An exposed loop phenylalanine marks this site on phosphopantetheine adenylyltransferase from Campylobacterales, beside a helix bearing valine, isoleucine and tyrosine.

Target: MKKVVYSGTFDPMTRGHINIVERALEFFGSITIAVAESKEKKPMFSLQERVELSKISLSHLNNIEVKPFYGLLVEFLKENETKFIIRGLRNGVDFEYERDMHYANKSIFNNIETIYLNSKLGDSFVSSSVVRTILRYGGDVSHLVPKKVFENEIFQKRVLK

Starting minibinder: SYLEELVEFLLPIADVLLDTGGKKVEPIVTEIFRQFAGDGPEEQETLRELLAEVARRREARRQ

Computed backbone of the complex, before any changes:
Amino acid sequence: MKKVVYSGTFDPMTRGHINIVERALEFFGSITIAVAESKEKKPMFSLQERVELSKISLSHLNNIEVKPFYGLLVEFLKENETKFIIRGLRNGVDFEYERDMHYANKSIFNNIETIYLNSKLGDSFVSSSVVRTILRYGGDVSHLVPKKVFENEIFQKRVLK
Amino acid sequence: SYLEELVEFLLPIADVLLDTGGKKVEPIVTEIFRQFAGDGPEEQETLRELLAEVARRREARRQ
Repeated sequence: MKKVVYSGTFDPMTRGHINIVERALEFFGSITIAVAESKEKKPMFSLQERVELSKISLSHLNNIEVKPFYGLLVEFLKENETKFIIRGLRNGVDFEYERDMHYANKSIFNNIETIYLNSKLGDSFVSSSVVRTILRYGGDVSHLVPKKVFENEIFQKRVLK
Repeated sequence: SYLEELVEFLLPIADVLLDTGGKKVEPIVTEIFRQFAGDGPEEQETLRELLAEVARRREARRQ
């Protein structure tokens, strides 16, 4: 059974990310979600909060593992005994960025294979940034993240009252 | 077009925000629009029209 990794900051995971995971499971059978420590200067949710919220987001799925990772993605891949990465693409700018990241990763670990899945129609603009924007104003995001995630205490602490 | 697709994305968001309490809908829509669109004349007109439509939807809910 081939192991595959889907990596990101997931601050938080959105319906767009969830759709990618659901479709990837049709091909790979199991997926490890690699939650990055974050390059952002100030993420809205801590690393452990993002791991927990991602577990909740994917709780309707089997064969999912959610782990934090620190440092290089290529080292995480080696630790998890896989060479396969899945990435989502929303538009052409995403494609150029992801292609450049693929070649950078391959220069470090030549065996890496990246599989790209296009975003579902209607999810082109769905991003963690949109979710975070609505949350900063205290808005309802239950149409962009699962209802059980939106209702979770971790998430609700960020809703303005 | 790209701007038409962005508007089609934002209107359902505005509807949810209006339906769930309705405060600060226009600032939210504006900030999200700015994440994807520049400040050119076409973008400014599109944003103006979008906010006018949000205002119409808000008024319709007051009935």

The binder's first two helices cover target F125, V130, I134 and Y137. All structures and outcomes here are computed, with nothing measured in a laboratory. Each design is made from and compared with the reference, the best design so far.

## Design 1

What do Q35E and T46V do to the starting binder?

Prediction: This is expected to be a stronger binder and becomes the reference. On helix 2, E35 keeps the hydrogen bond to target S129 but loses that to T133, while binder I13 gains contact with target H143. Position 46, on helix 3, makes no lasting contact. These changes do not clearly explain the gain.

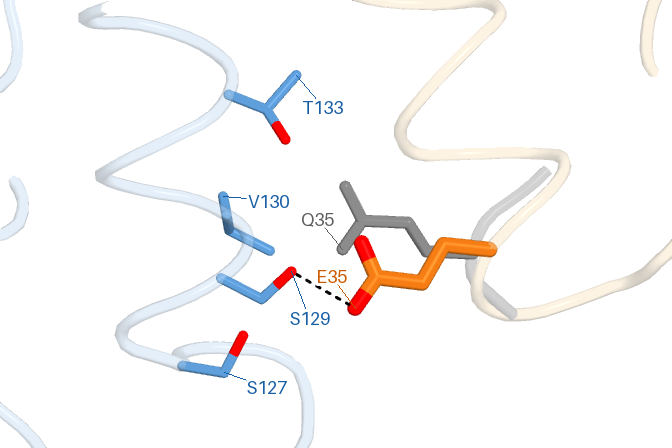
Q35E, old side chain gray and new orange, with target S129 and T133 in blue. Only one of the repeated predictions is pictured each time, with dashes for its possible hydrogen bonds; the description keeps to bonds found in a majority of the models.

## Design 2

How do I13V and P27M fare?

Prediction: Expected binding is about unchanged. The shorter V13 only grazes target I134 and H143, and M27 rests against target Y137 as proline did. Neither is kept.

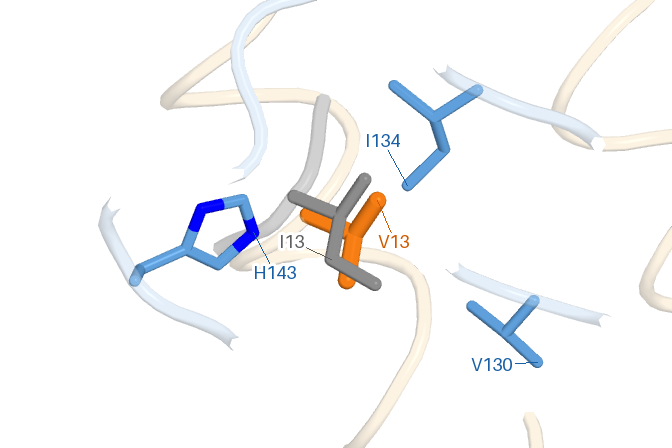
I13V with target I134 and H143.

## Design 3

What follows from E5K, F9N, K24R and E35K?

Prediction: A far weaker binder is expected, with no reliable placement. In the reference, F9 on helix 1 covers target F125, V126 and V130. Polar asparagine probably suits that greasy patch poorly, though two charge reversals may contribute.

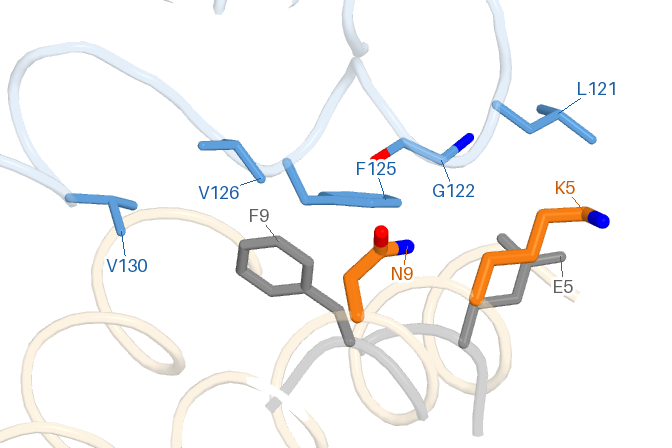
F9N and E5K with target F125, V126 and V130.

## Design 4

What if I13V is paired with I28N?

Prediction: The pair is expected to give a much weaker binder, without a settled pose. Since design 2 tolerates V13, the likelier cause is losing I28's hydrophobic contact with target I134 and Y137.

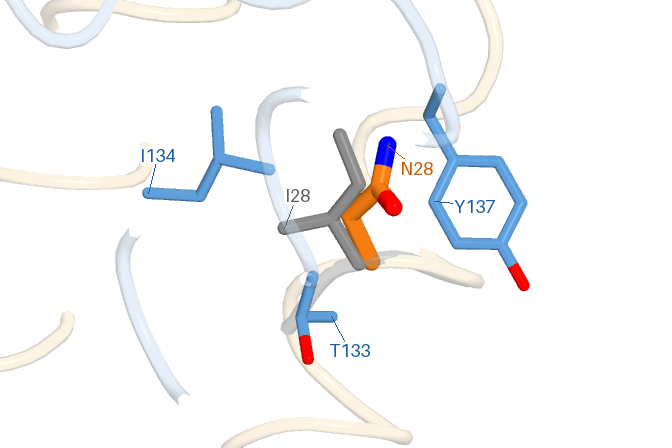
I28N overlaid on the reference pose, with target I134 and Y137.

## Design 5

How does the binder respond to F9H and V16I?

Prediction: It is expected to be far weaker, and its position is uncertain. Histidine keeps a ring but is more polar than F9, while isoleucine adds bulk where V16 meets target D140 and H143. Either could be responsible.

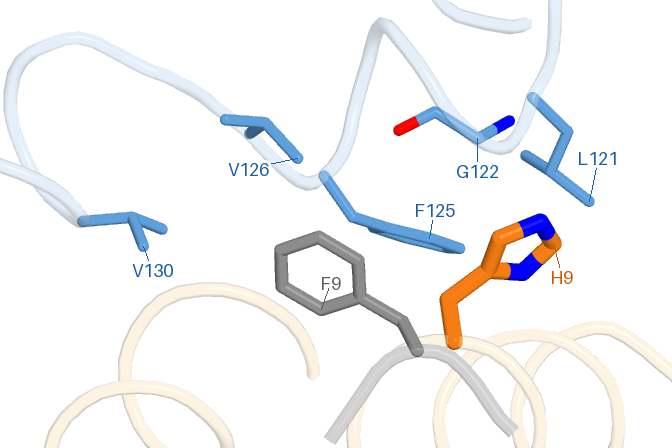
F9H with target F125, V126 and V130.

## Design 6

What comes of F9A with F36H?

Prediction: Much weaker binding is expected, with no dependable pose. Both original phenylalanines lie against target F125 and V130, so these replacements probably strip hydrophobic cover from one shared patch.

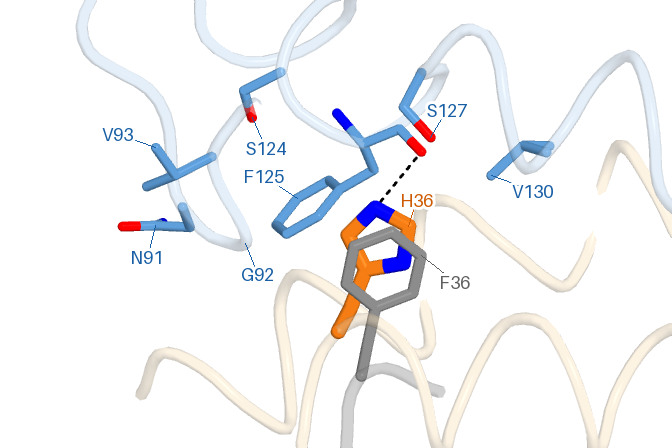
F36H with target F125, S127 and V130.

## Design 7

Where do L6M and F36Q lead?

Prediction: The result is expected to be a far weaker binder. M6 still touches target F125, but Q36 trades contact with F125 and V130 for a hydrogen bond to S127, and binder I13 leaves target H143. The new bond apparently cannot repay the lost packing.

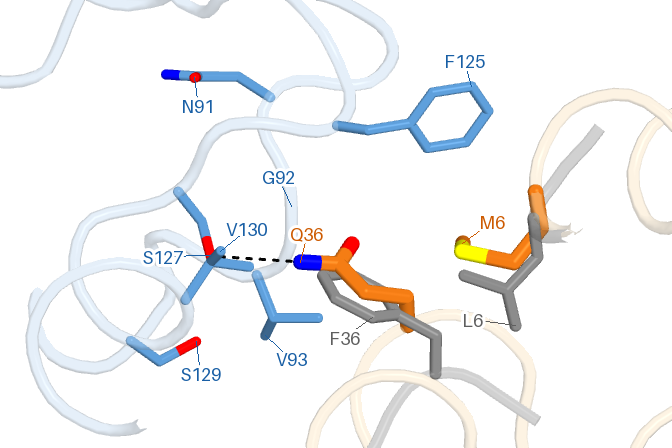
F36Q and L6M with target F125, S127 and V130.

## Design 8

What is the effect of I13F and I32V?

Prediction: They are expected to make a much weaker binder that cannot be placed reliably. F13 may crowd target H143, while valine shortens a side chain that reaches target V130, T133 and I134 in the reference.

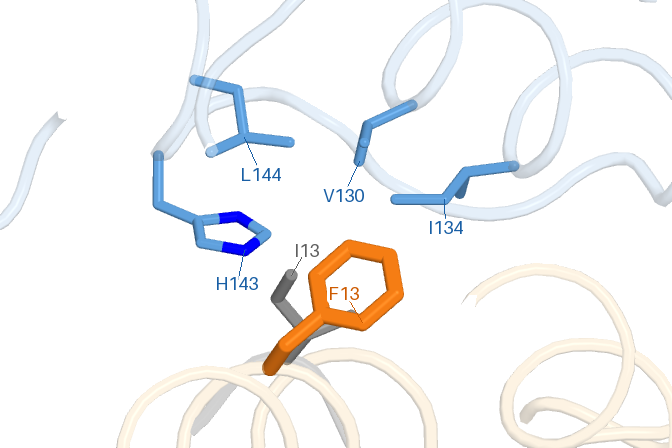
I13F overlaid on the reference pose, with target I134 and H143.

## Design 9

How do F9L and E31D compare with the reference?

Prediction: Expected binding is far weaker, and no clear pose emerges. Leucine removes the aromatic ring. Aspartate shortens E31, which touches target T133, forms a salt bridge with R136 and hydrogen bonds to Y137. This design cannot separate the two effects.

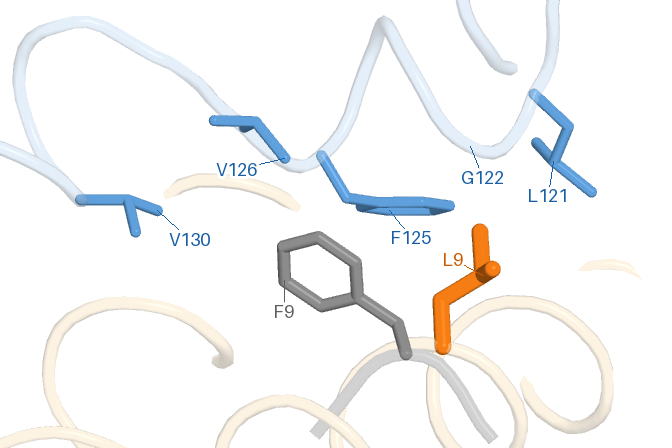
F9L with target F125, V126 and V130.

## Design 10

What happens with E5D, F9Q, I13T and E31T?

Prediction: A much weaker binder is expected, its placement unresolved. Q9 and T13 put polar groups where helix 1 presents hydrocarbon to target F125, V130 and H143, a plausible cause among several.

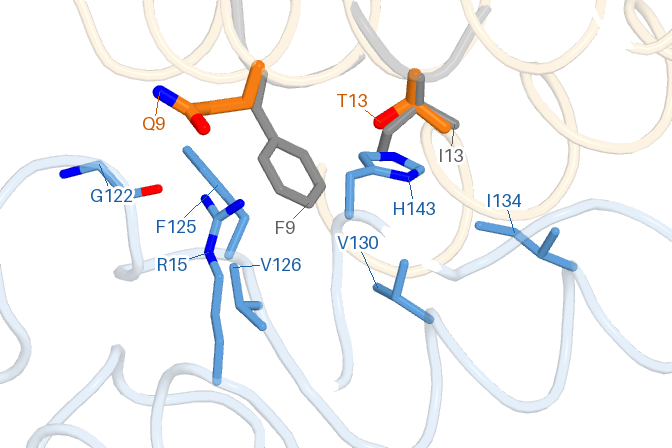
F9Q and I13T overlaid on the reference pose, with target F125, V130 and H143.

## Design 11

What do Y2F and G22N bring?

Prediction: The design is expected to be a stronger binder, and both replacements carry forward. F2 meets target F125 as tyrosine did. In the binder's loop, where glycine makes no lasting contact, N22 hydrogen bonds to the backbone of target Y137 and G138. That anchor may explain the gain, although it is not tested alone and binder I13 loses contact with target H143.

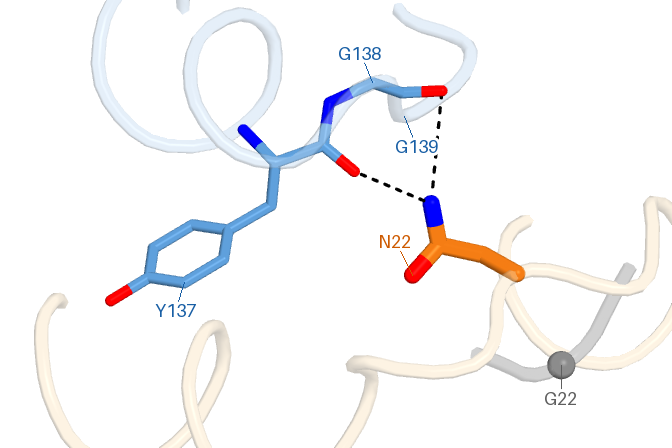
G22N with target Y137, G138 and G139.

## Design 12

How do L17Q and F36R affect binding?

Prediction: A comparable binder is expected, so the reference stays. Q17 keeps contact with target G139 and adds a hydrogen bond to the D140 backbone. R36 loses target V130 and approaches the like-charged R90, but still lies against F125 and bonds to its backbone. Binder I13 regains target H143. Gains and losses may cancel.

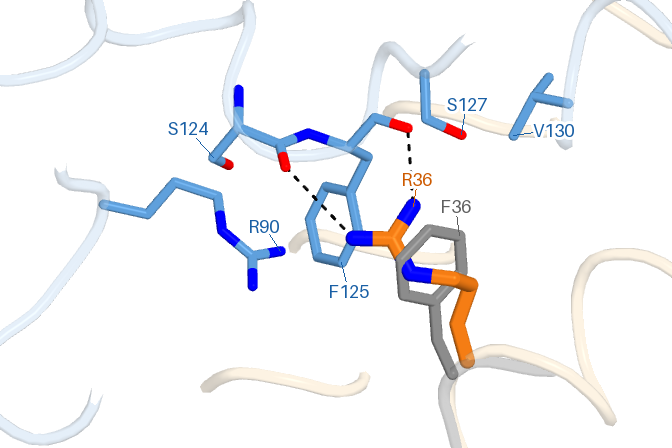
F36R with target R90, F125 and V130.

## Design 13

What results from F9E, I28Y, I32S and F36T?

Prediction: This is expected to be a far weaker binder, lacking a trustworthy pose. The original side chains together cover target F125, V130, I134 and Y137, and charged or hydroxyl-bearing substitutes probably match that surface poorly.

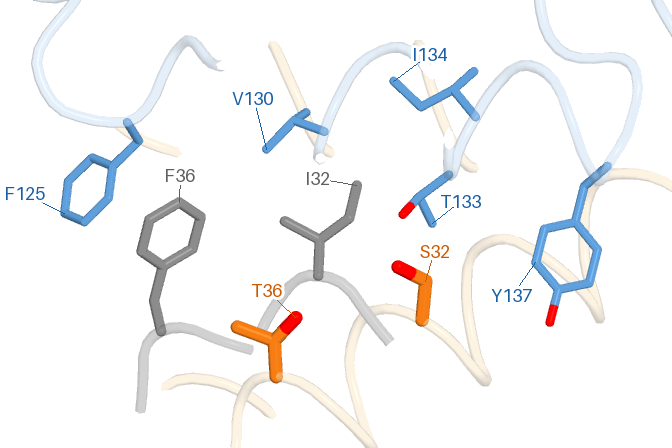
F36T and I32S overlaid on the reference pose, with target F125, V130 and I134.

## Design 14

What about L6I, K24R, I28L and E31Y?

Prediction: Binding is expected to be much weaker, with no convincing placement. Three replacements conserve chemistry but alter shape beside target F125, I134 and Y137, while Y31 removes the charge paired with target R136. Poor fit around Y137 is one possibility.

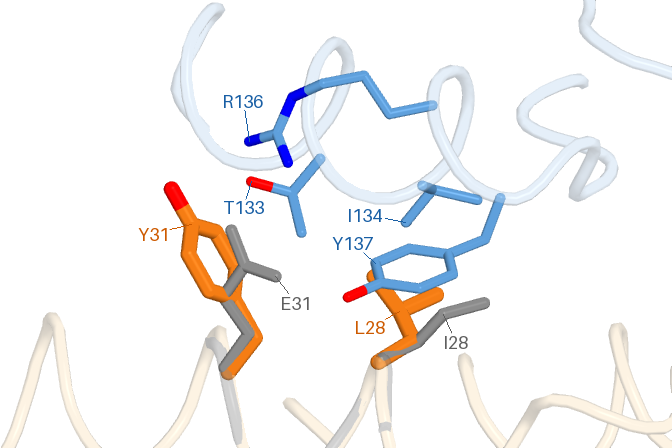
E31Y and I28L overlaid on the reference pose, with target I134, R136 and Y137.

## Design 15

How do E5D, L17Q, E31D and L50A work together?

Prediction: A stronger binder is expected, and it becomes the reference. D5 stays against target F125, and Q17 adds its bond to the target D140 backbone. D31 gives up target T133 and the R136 salt bridge but leans on Y137 and keeps that hydrogen bond. Position 50 remains off the interface. No single replacement earns the credit, but the salt bridge appears dispensable, pointing to F9L as the problem in design 9.

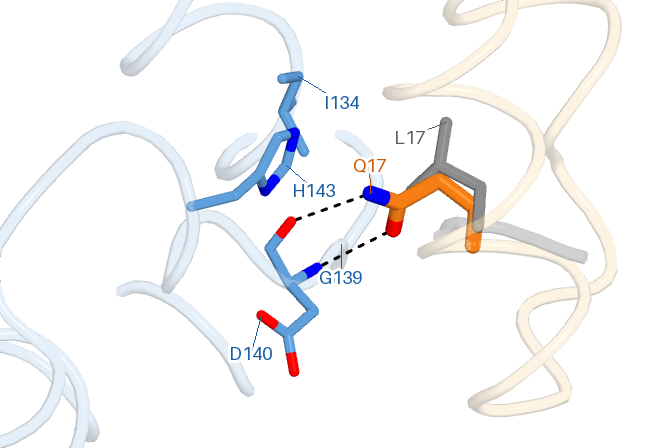
L17Q with target G139 and D140.

## Design 16

What changes with V16T and K24F?

Prediction: Expected strength is about the same, and neither is adopted. T16, similar in size to valine, still meets target D140 and H143, and F24 takes over lysine's contact with target Y137. Both positions seem to allow some change in polarity.

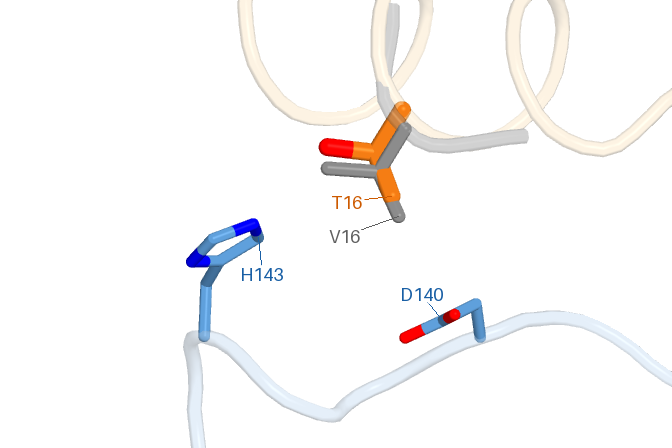
V16T with target D140 and H143.

## Design 17

How does F9Y fare alongside Q17K?

Prediction: The pair is expected to yield a far weaker binder with an uncertain pose. Tyrosine's hydroxyl may fit badly in the patch around target V126 and V130, and lysine may forfeit Q17's hydrogen bond.

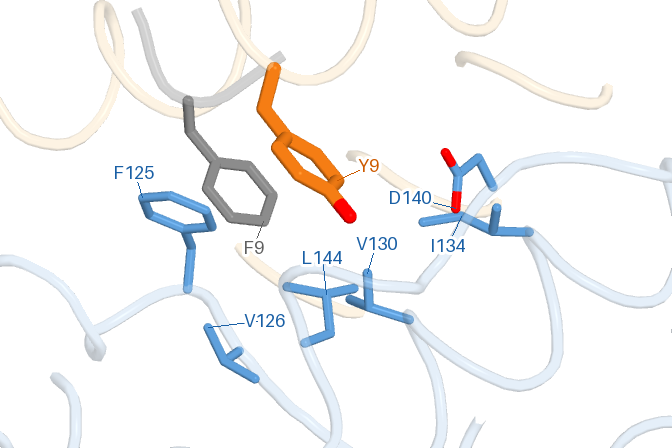
F9Y with target F125, V126 and V130.

## Design 18

What do I13Y and F36M produce?

Prediction: A much weaker binder is expected. Position 13 moves from target I134 to L144, and M36 keeps target F125 but loses V130. As in design 8, a ring at position 13 may be too bulky.

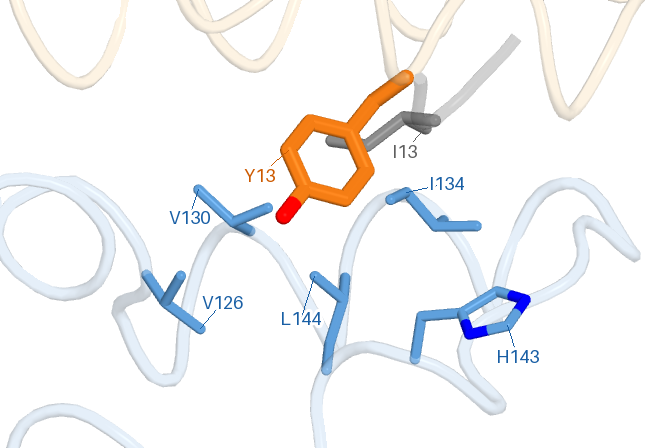
I13Y with target I134, H143 and L144.

## Design 19

What if F9L accompanies E35T?

Prediction: This binder is expected to be far weaker. L9 reaches target F125 but no longer V126 or V130, suggesting that leucine cannot span the patch. T35 merely brushes target S129, losing the hydrogen bond, and binder D5 loses its contact with F125.

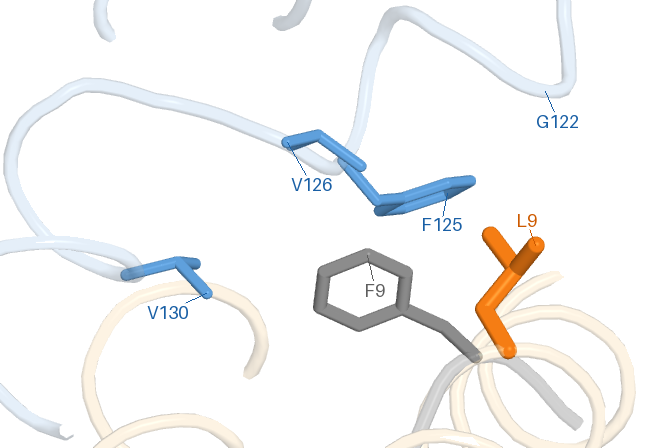
F9L with target F125, V126 and V130.

## What the target wants

Design 15 is the best overall and is expected to be a far stronger binder than the start. It carries Y2F, E5D, L17Q, G22N, E31D, Q35E, T46V and L50A.

Final sequence: SFLEDLVEFLLPIADVQLDTGNKKVEPIVTDIFREFAGDGPEEQEVLREALAEVARRREARRQ

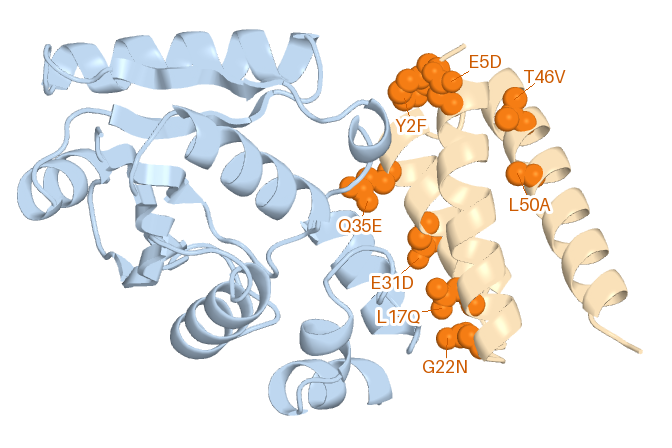
The final complex, target pale blue and binder pale orange, with side chains that differ from the start as orange spheres.

The predictions favor a closely fitted hydrophobic center: binder F9 across target F125, V126 and V130, supported by binder F2, L6 and F36, with I13, I28 and I32 against the target helix. Every design replacing F9 is predicted to be far weaker, though none changes it alone. At position 36, only arginine is tolerated among the replacements tried, and it comes with L17Q.

Around that center, the predictions favor hydrogen bonding side chains: binder Q17 and N22 to the target backbone, D31 to target Y137, and E35 to target S129. They argue against polar or smaller residues at binder positions 9 and 32, reshaping I28, and rings at position 13, although each warning rests on replacements made in combination.